The target is a thioredoxin domain-containing protein from Campylobacterales, possibly one domain of a longer chain. Its site spans helices and loops, with acidic side chains beside a nonpolar patch.

Target sequence: MEIVKIVCSECNTLNSSKGKSKEETVTCKQCHSELDNPFVVEADDENCMLHIKENSIAVLVDFYSTTCGPCMAMYEDYEDAALGFGSTVRFLKINADKHQKAAKEYGVGALPTIIAFKEGEEVGRISRQLSQVELTLWAQDLETL

The starting design is a helical minibinder of 63 residues: MSARIRRLRRYIRRISEAIDKRRRRLAASGDPGDRAYLIERIEWIQSARDGFRDQLRAAERAA

Here is the predicted structure of the unmutated complex.
């Protein structure tokens, strides 16, 4: 039996597959939103750390600023890459100017910085603009963990 | 109609809008490198949408 924990991207409620053997949990027990959201989630300091710590699936976090040219150039590539991974990798983005606690917690200095997490542990980081293909290949690697 | 069917339809609609946006940029682009890159991105997005369409079809059959 596999137990999967997923933080709801709409209300931040932690959802568990415990006690559900045949069908995956696909809707949030609290707000009934979709748990397999394939779209990038805009995070703040609180829910960013919650997603990192509590999700069973891998989490990618794009630390960005709206005054960062390479960050803005990557925006659509990040969104496009995420579409294939809704149930297996959570794609977050967080504005490091507005939400400084997460950036400080994880030692983010340069922008963009994209950090990969699995069950609360950093498993990789890249501090440059990435193409959609590079992001897709990285997310595919994360699915194997 | 089940929540899963409604969710899959919503995903497909939003992805289709993203495809349309990239196609408009492709139609306006004259740079061969930009055009080639946009074509590859559109193909990726279409593949993701096809996956959701398959899931939707299966869900409709089970309902």

All structures and outcomes here come from comparing predicted models of the complex, and none is measured.

At the start, the binder's first helix lies against target Glu34, Pro38 and Phe39 and reaches Glu76 and Asp80. Its second helix shares that acidic cluster and covers target Leu83, Gly84 and Phe85. Each trial modifies the baseline, the best design so far.

Trial 1 puts glutamine in place of Glu40 on the binder's second helix, and predicted affinity rises. The glutamate has no stable partner, whereas glutamine rests against target Val133. Removing a negative charge near an acidic surface may also contribute. Gln40 joins the baseline.

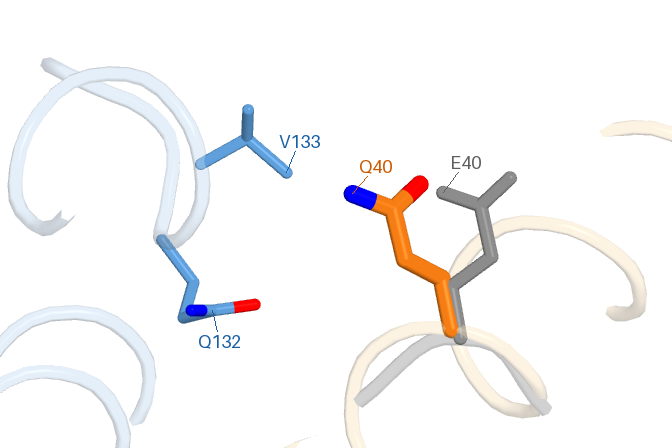
Glutamine in place of Glu40 near target Gln132 and Val133, with the old side chain gray, the new one orange and target residues blue. Throughout, dashed lines are the polar contacts of just the one model drawn; the text goes by what most predictions agree on, which may be fewer bonds.

Trial 2 puts tyrosine in place of both Arg7 and Arg14 on the first helix, which is predicted to destabilize the complex severely. Arg7 lies against target Glu34 and pairs with Asp36, while Arg14 covers target Phe39. The variant cannot be placed reliably, and neither substitution can be blamed alone.

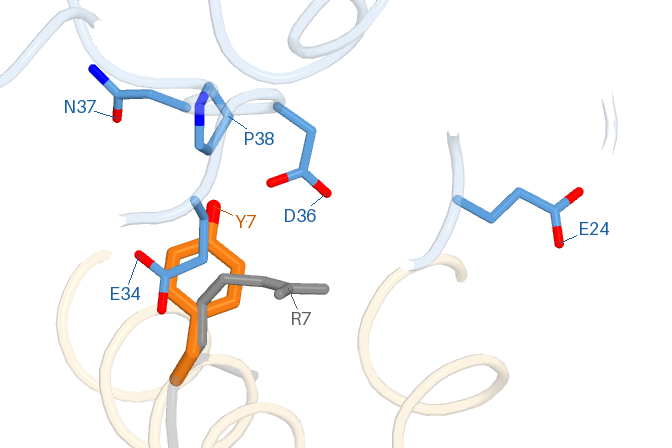
Tyrosine in place of Arg7, overlaid on the baseline pose near target Glu34 and Asp36.

Trial 3, with valine in place of Arg41 and aspartate in place of Ile45, is expected to hurt badly. On the second helix, Arg41 forms salt bridges to target Glu76 and Asp80, and Ile45 touches target Asp80 and Leu83. The new contacts are uncertain, but removing a positive charge and adding a negative one here plausibly causes repulsion.

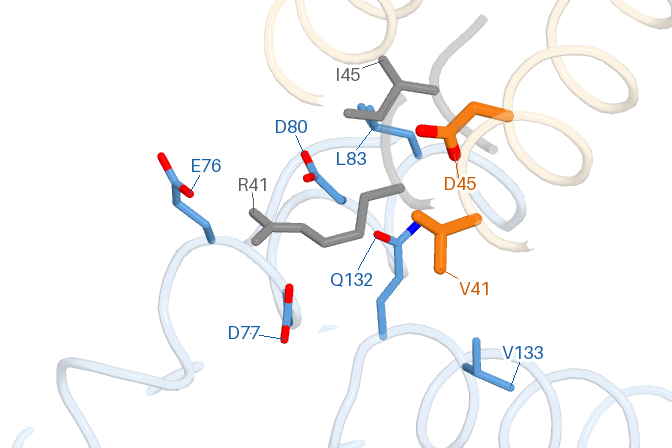
Valine in place of Arg41 and aspartate in place of Ile45, near target Glu76, Asp80 and Leu83.

In trial 4, tryptophan in place of Ala48 is predicted to be highly damaging. Alanine's methyl group sits against target Leu83. With tryptophan no dependable arrangement emerges, perhaps because the large ring has no room.

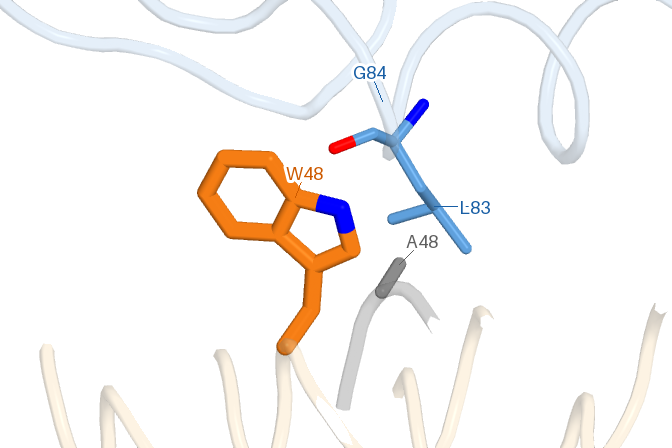
Tryptophan in place of Ala48, beside target Leu83 and Gly84.

Trial 5 combines glutamine in place of Arg41 with isoleucine in place of Phe52, and predicted affinity falls sharply. Position 41 trades its salt bridges to target Glu76 and Asp80 for a hydrogen bond to Asp77, while isoleucine keeps the contact with target Pro38. The lost charge seems the likelier cause, though it is not tested separately.

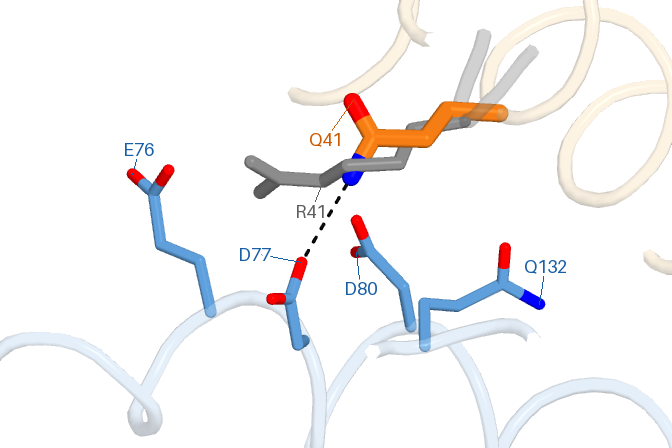
Glutamine in place of Arg41, among target Glu76, Asp77, Asp80 and Gln132.

In trial 6, arginine in place of Lys21 on the first helix is predicted to be tolerated, with essentially no change. The salt bridge to target Glu76 disappears, and contacts near the target's Glu34 reshuffle with both gains and losses. The baseline keeps lysine.

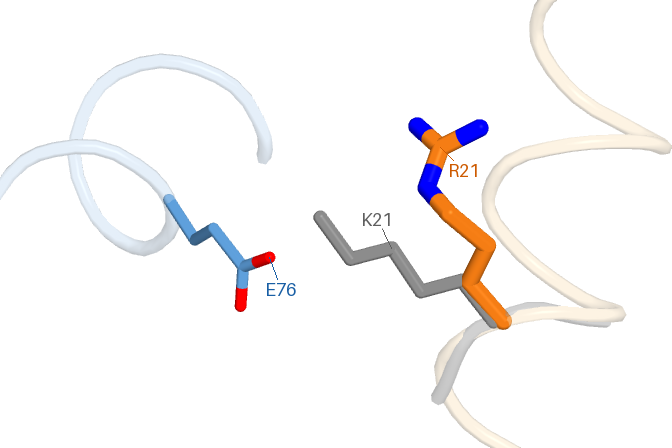
Arginine in place of Lys21, near target Glu76.

Trial 7 has glutamine in place of Arg10, glutamate in place of Arg25 and tyrosine in place of Phe52, a set predicted to stabilize the complex. Tyrosine retains the ring contact with target Pro38 and adds a hydrogen bond to the backbone of Leu83. Binder Arg22 gains a salt bridge to target Glu79. However, the replaced arginines' bridges to target Glu34 and Glu76 are lost, and binder Glu25 sits near the like-charged Glu76. All three substitutions carry forward, although some may be passengers or even costs.

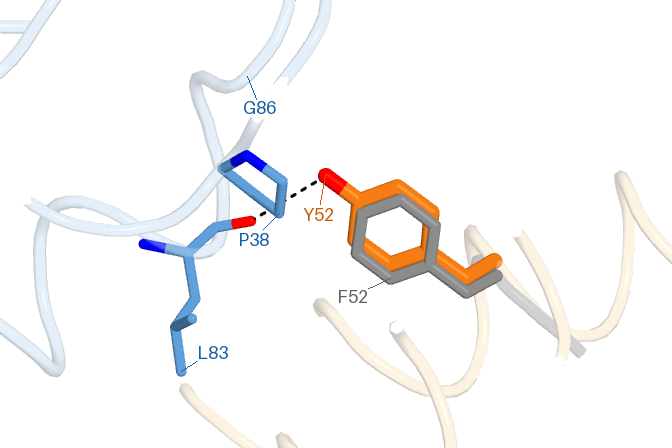
Tyrosine in place of Phe52, with target Pro38, Leu83 and Gly86.

Trial 8 puts aspartate in place of Glu25 and phenylalanine in place of Tyr37, and is expected to help. Position 25 remains a negative charge near target Glu76. Without its hydroxyl, position 37 loses hydrogen bonds to target Asp77 and Gln132 and only grazes Ser131. These local changes do not explain the gain, though binder Trp44 picks up a hydrogen bond to the backbone of target Ala81. Both substitutions are kept.

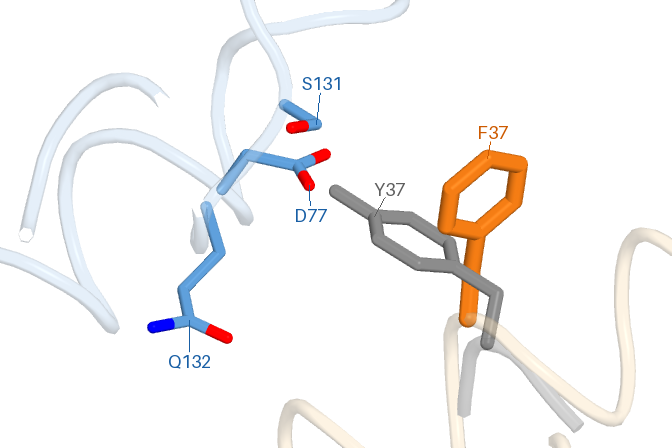
Phenylalanine in place of Tyr37, near target Asp77, Ser131 and Gln132.

With histidine in place of Arg14 in trial 9, predicted affinity falls steeply. Both side chains lie against target Phe39, so the contacts offer no clear explanation. Arginine's length or positive charge may be what matters.

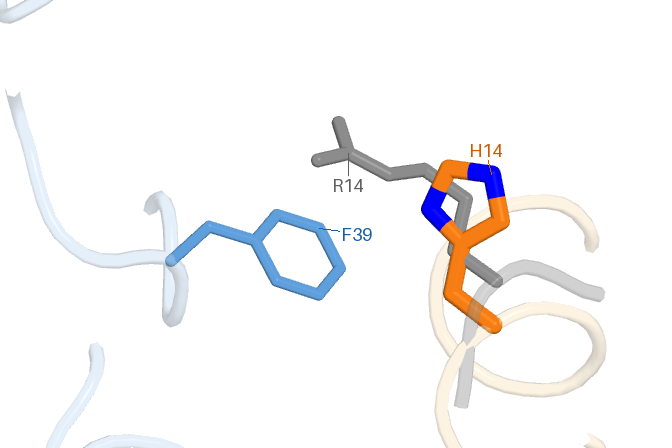
Histidine in place of Arg14, beside target Phe39.

Trial 10 pairs glutamate in place of Arg4 with leucine in place of Arg14, and is predicted to be very damaging. Position 4, near the start of the first helix, loses its hydrogen bond to target Thr25, while leucine still meets target Phe39. Both substitutions make the binder less positive, which may suit this acidic site poorly.

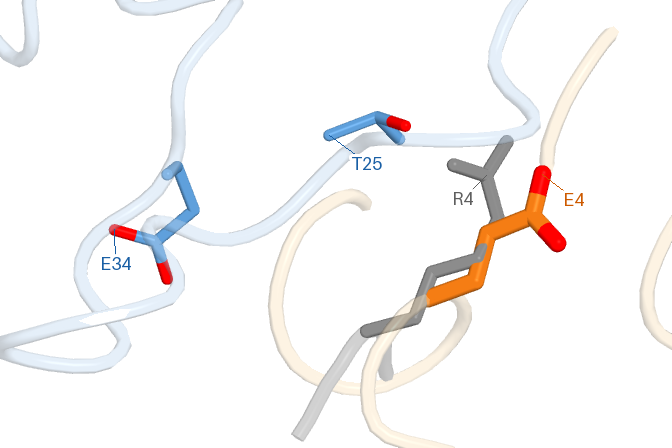
Glutamate in place of Arg4, near target Thr25 and Glu34.

Trial 11 takes glutamate in place of Arg4 with valine in place of Trp44, and is predicted to destabilize the complex greatly. On the second helix, tryptophan spreads over target Gly84, Phe85, Gln132 and Thr136 and hydrogen-bonds to the backbone of Asp80 and Ala81. Valine lacks both the broad ring and its donor, a plausible reason why no reliable complex is modelled, but the change at position 4 may share responsibility.

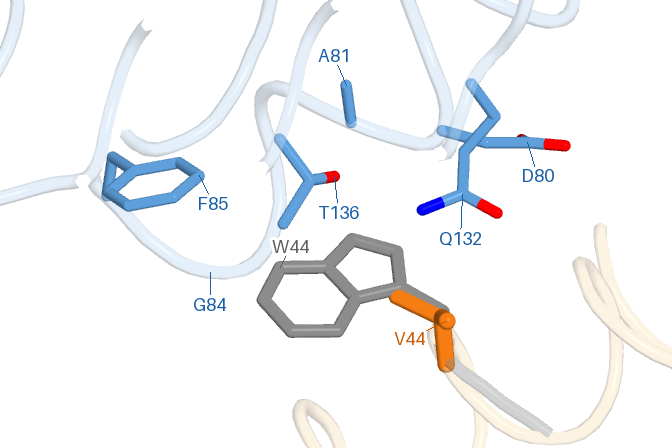
Valine in place of Trp44, overlaid on the baseline pose near target Asp80, Gly84, Phe85 and Thr136.

In trial 12, serine in place of Tyr11 on the first helix is expected to hurt severely. Tyrosine covers target Pro38 and Phe39 and hydrogen-bonds to Asp36. Serine is probably too short to span this loop, and the variant's placement is uncertain.

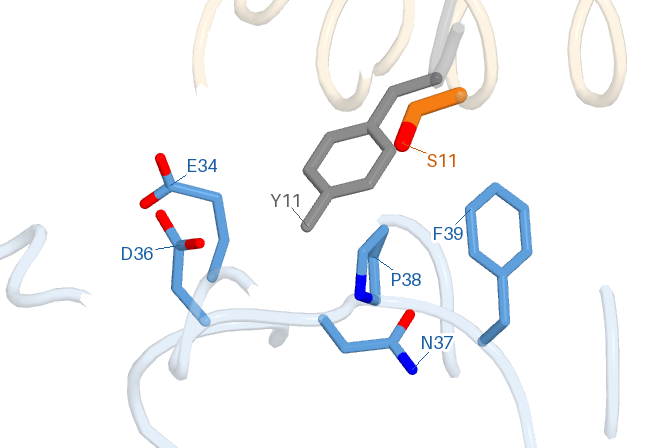
Serine in place of Tyr11, by target Asp36, Pro38 and Phe39.

Trial 13 puts histidine in place of Lys21, and predicted affinity falls a long way. Histidine, shorter and mostly neutral, only brushes target Glu76 where lysine forms a salt bridge. Arginine loses that bridge harmlessly on the earlier baseline of trial 6, so nearby positive charge may matter more than the specific pairing.

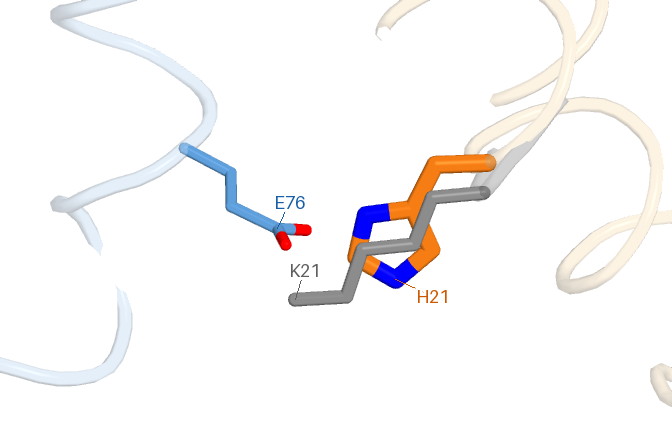
Histidine in place of Lys21, near target Glu76.

Trial 14, with arginine in place of Lys21 and glutamate in place of Asp25, is predicted to destabilize the complex. Here arginine does pair with target Glu76, and position 25 still presents a like charge. Binder Tyr11 loses its hydrogen bond to target Asp36, but other contacts appear, leaving the cause unclear. The baseline remains that of trial 8.

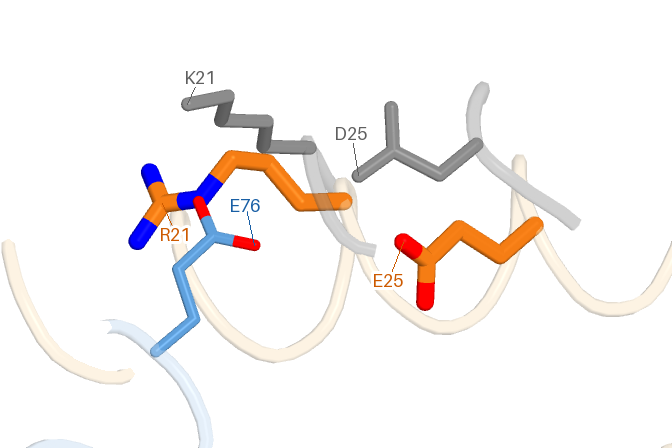
Arginine in place of Lys21 and glutamate in place of Asp25, around target Glu76.

In trial 15, lysine in place of Tyr11 is predicted to be advantageous. Lysine preserves the contacts with target Pro38 and Phe39, forms salt bridges to Glu34 and Asp36, and hydrogen-bonds to the Asp36 backbone. Binder Tyr52 also moves its hydrogen bond from target Leu83 to Asp36. Read alongside serine, this suggests that the position needs reach and benefits from a positive tip. Lys11 enters the baseline.

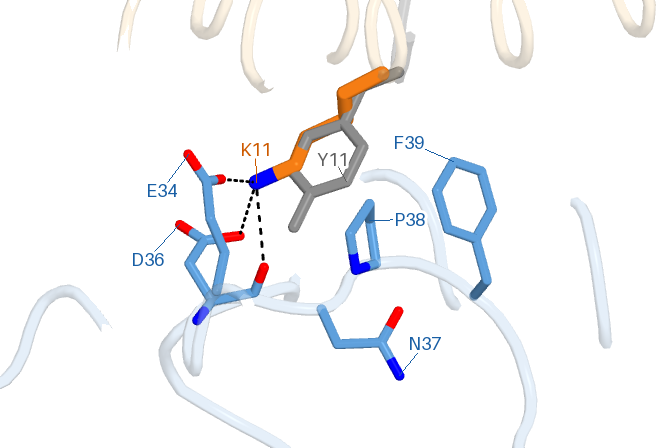
Lysine in place of Tyr11, by target Glu34, Asp36, Pro38 and Phe39.

Trial 16 puts aspartate in place of Ala48 and is expected to hurt greatly. The binder shifts, position 48 moves from target Leu83 to Gly84, and binder Lys11 loses its salt bridges. As with tryptophan, the likely lesson is that this spot suits a small, nonpolar side chain.

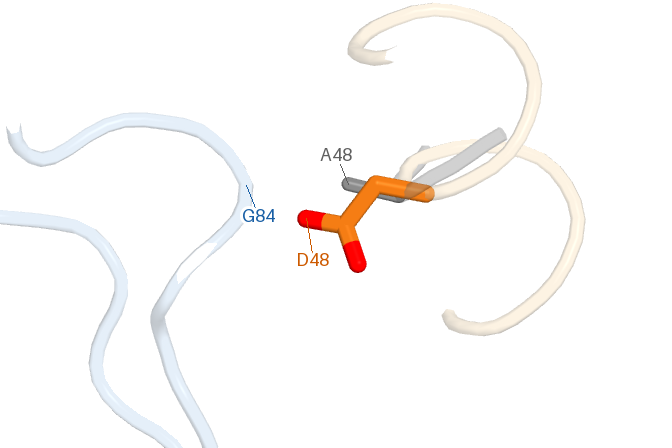
Aspartate in place of Ala48 near target Gly84, with the baseline binder overlaid on the variant's pose.

The best design is that of trial 15, with predicted affinity far above the start. It carries Gln10, Lys11, Asp25, Phe37, Gln40 and Tyr52.

Final sequence: MSARIRRLRQKIRRISEAIDKRRRDLAASGDPGDRAFLIQRIEWIQSARDGYRDQLRAAERAA

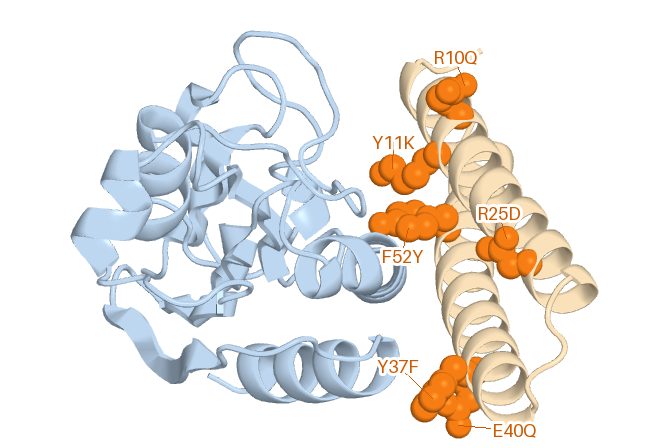
The final complex, with the target pale blue, the binder pale orange and side chains that differ from the start as orange spheres.

On the binder's first helix, the predictions favor long, positive side chains: Lys11 across the target loop from Glu34 to Phe39, Arg14 over target Phe39, and Lys21 near target Glu76. Binder Arg22 and Arg41 supply further salt bridges around target Glu76 and Asp80, though neither is tested alone.

On the second helix, they favor neutral glutamine at 40 and small alanine at 48. Combined substitutions also support a broad tryptophan at 44, nonpolar isoleucine at 45 against target Leu83, and tyrosine at 52 beside target Pro38. They argue against bulk or negative charge at 48, a short side chain at 11, and removal of the positive residues at 14, 21 and probably 41.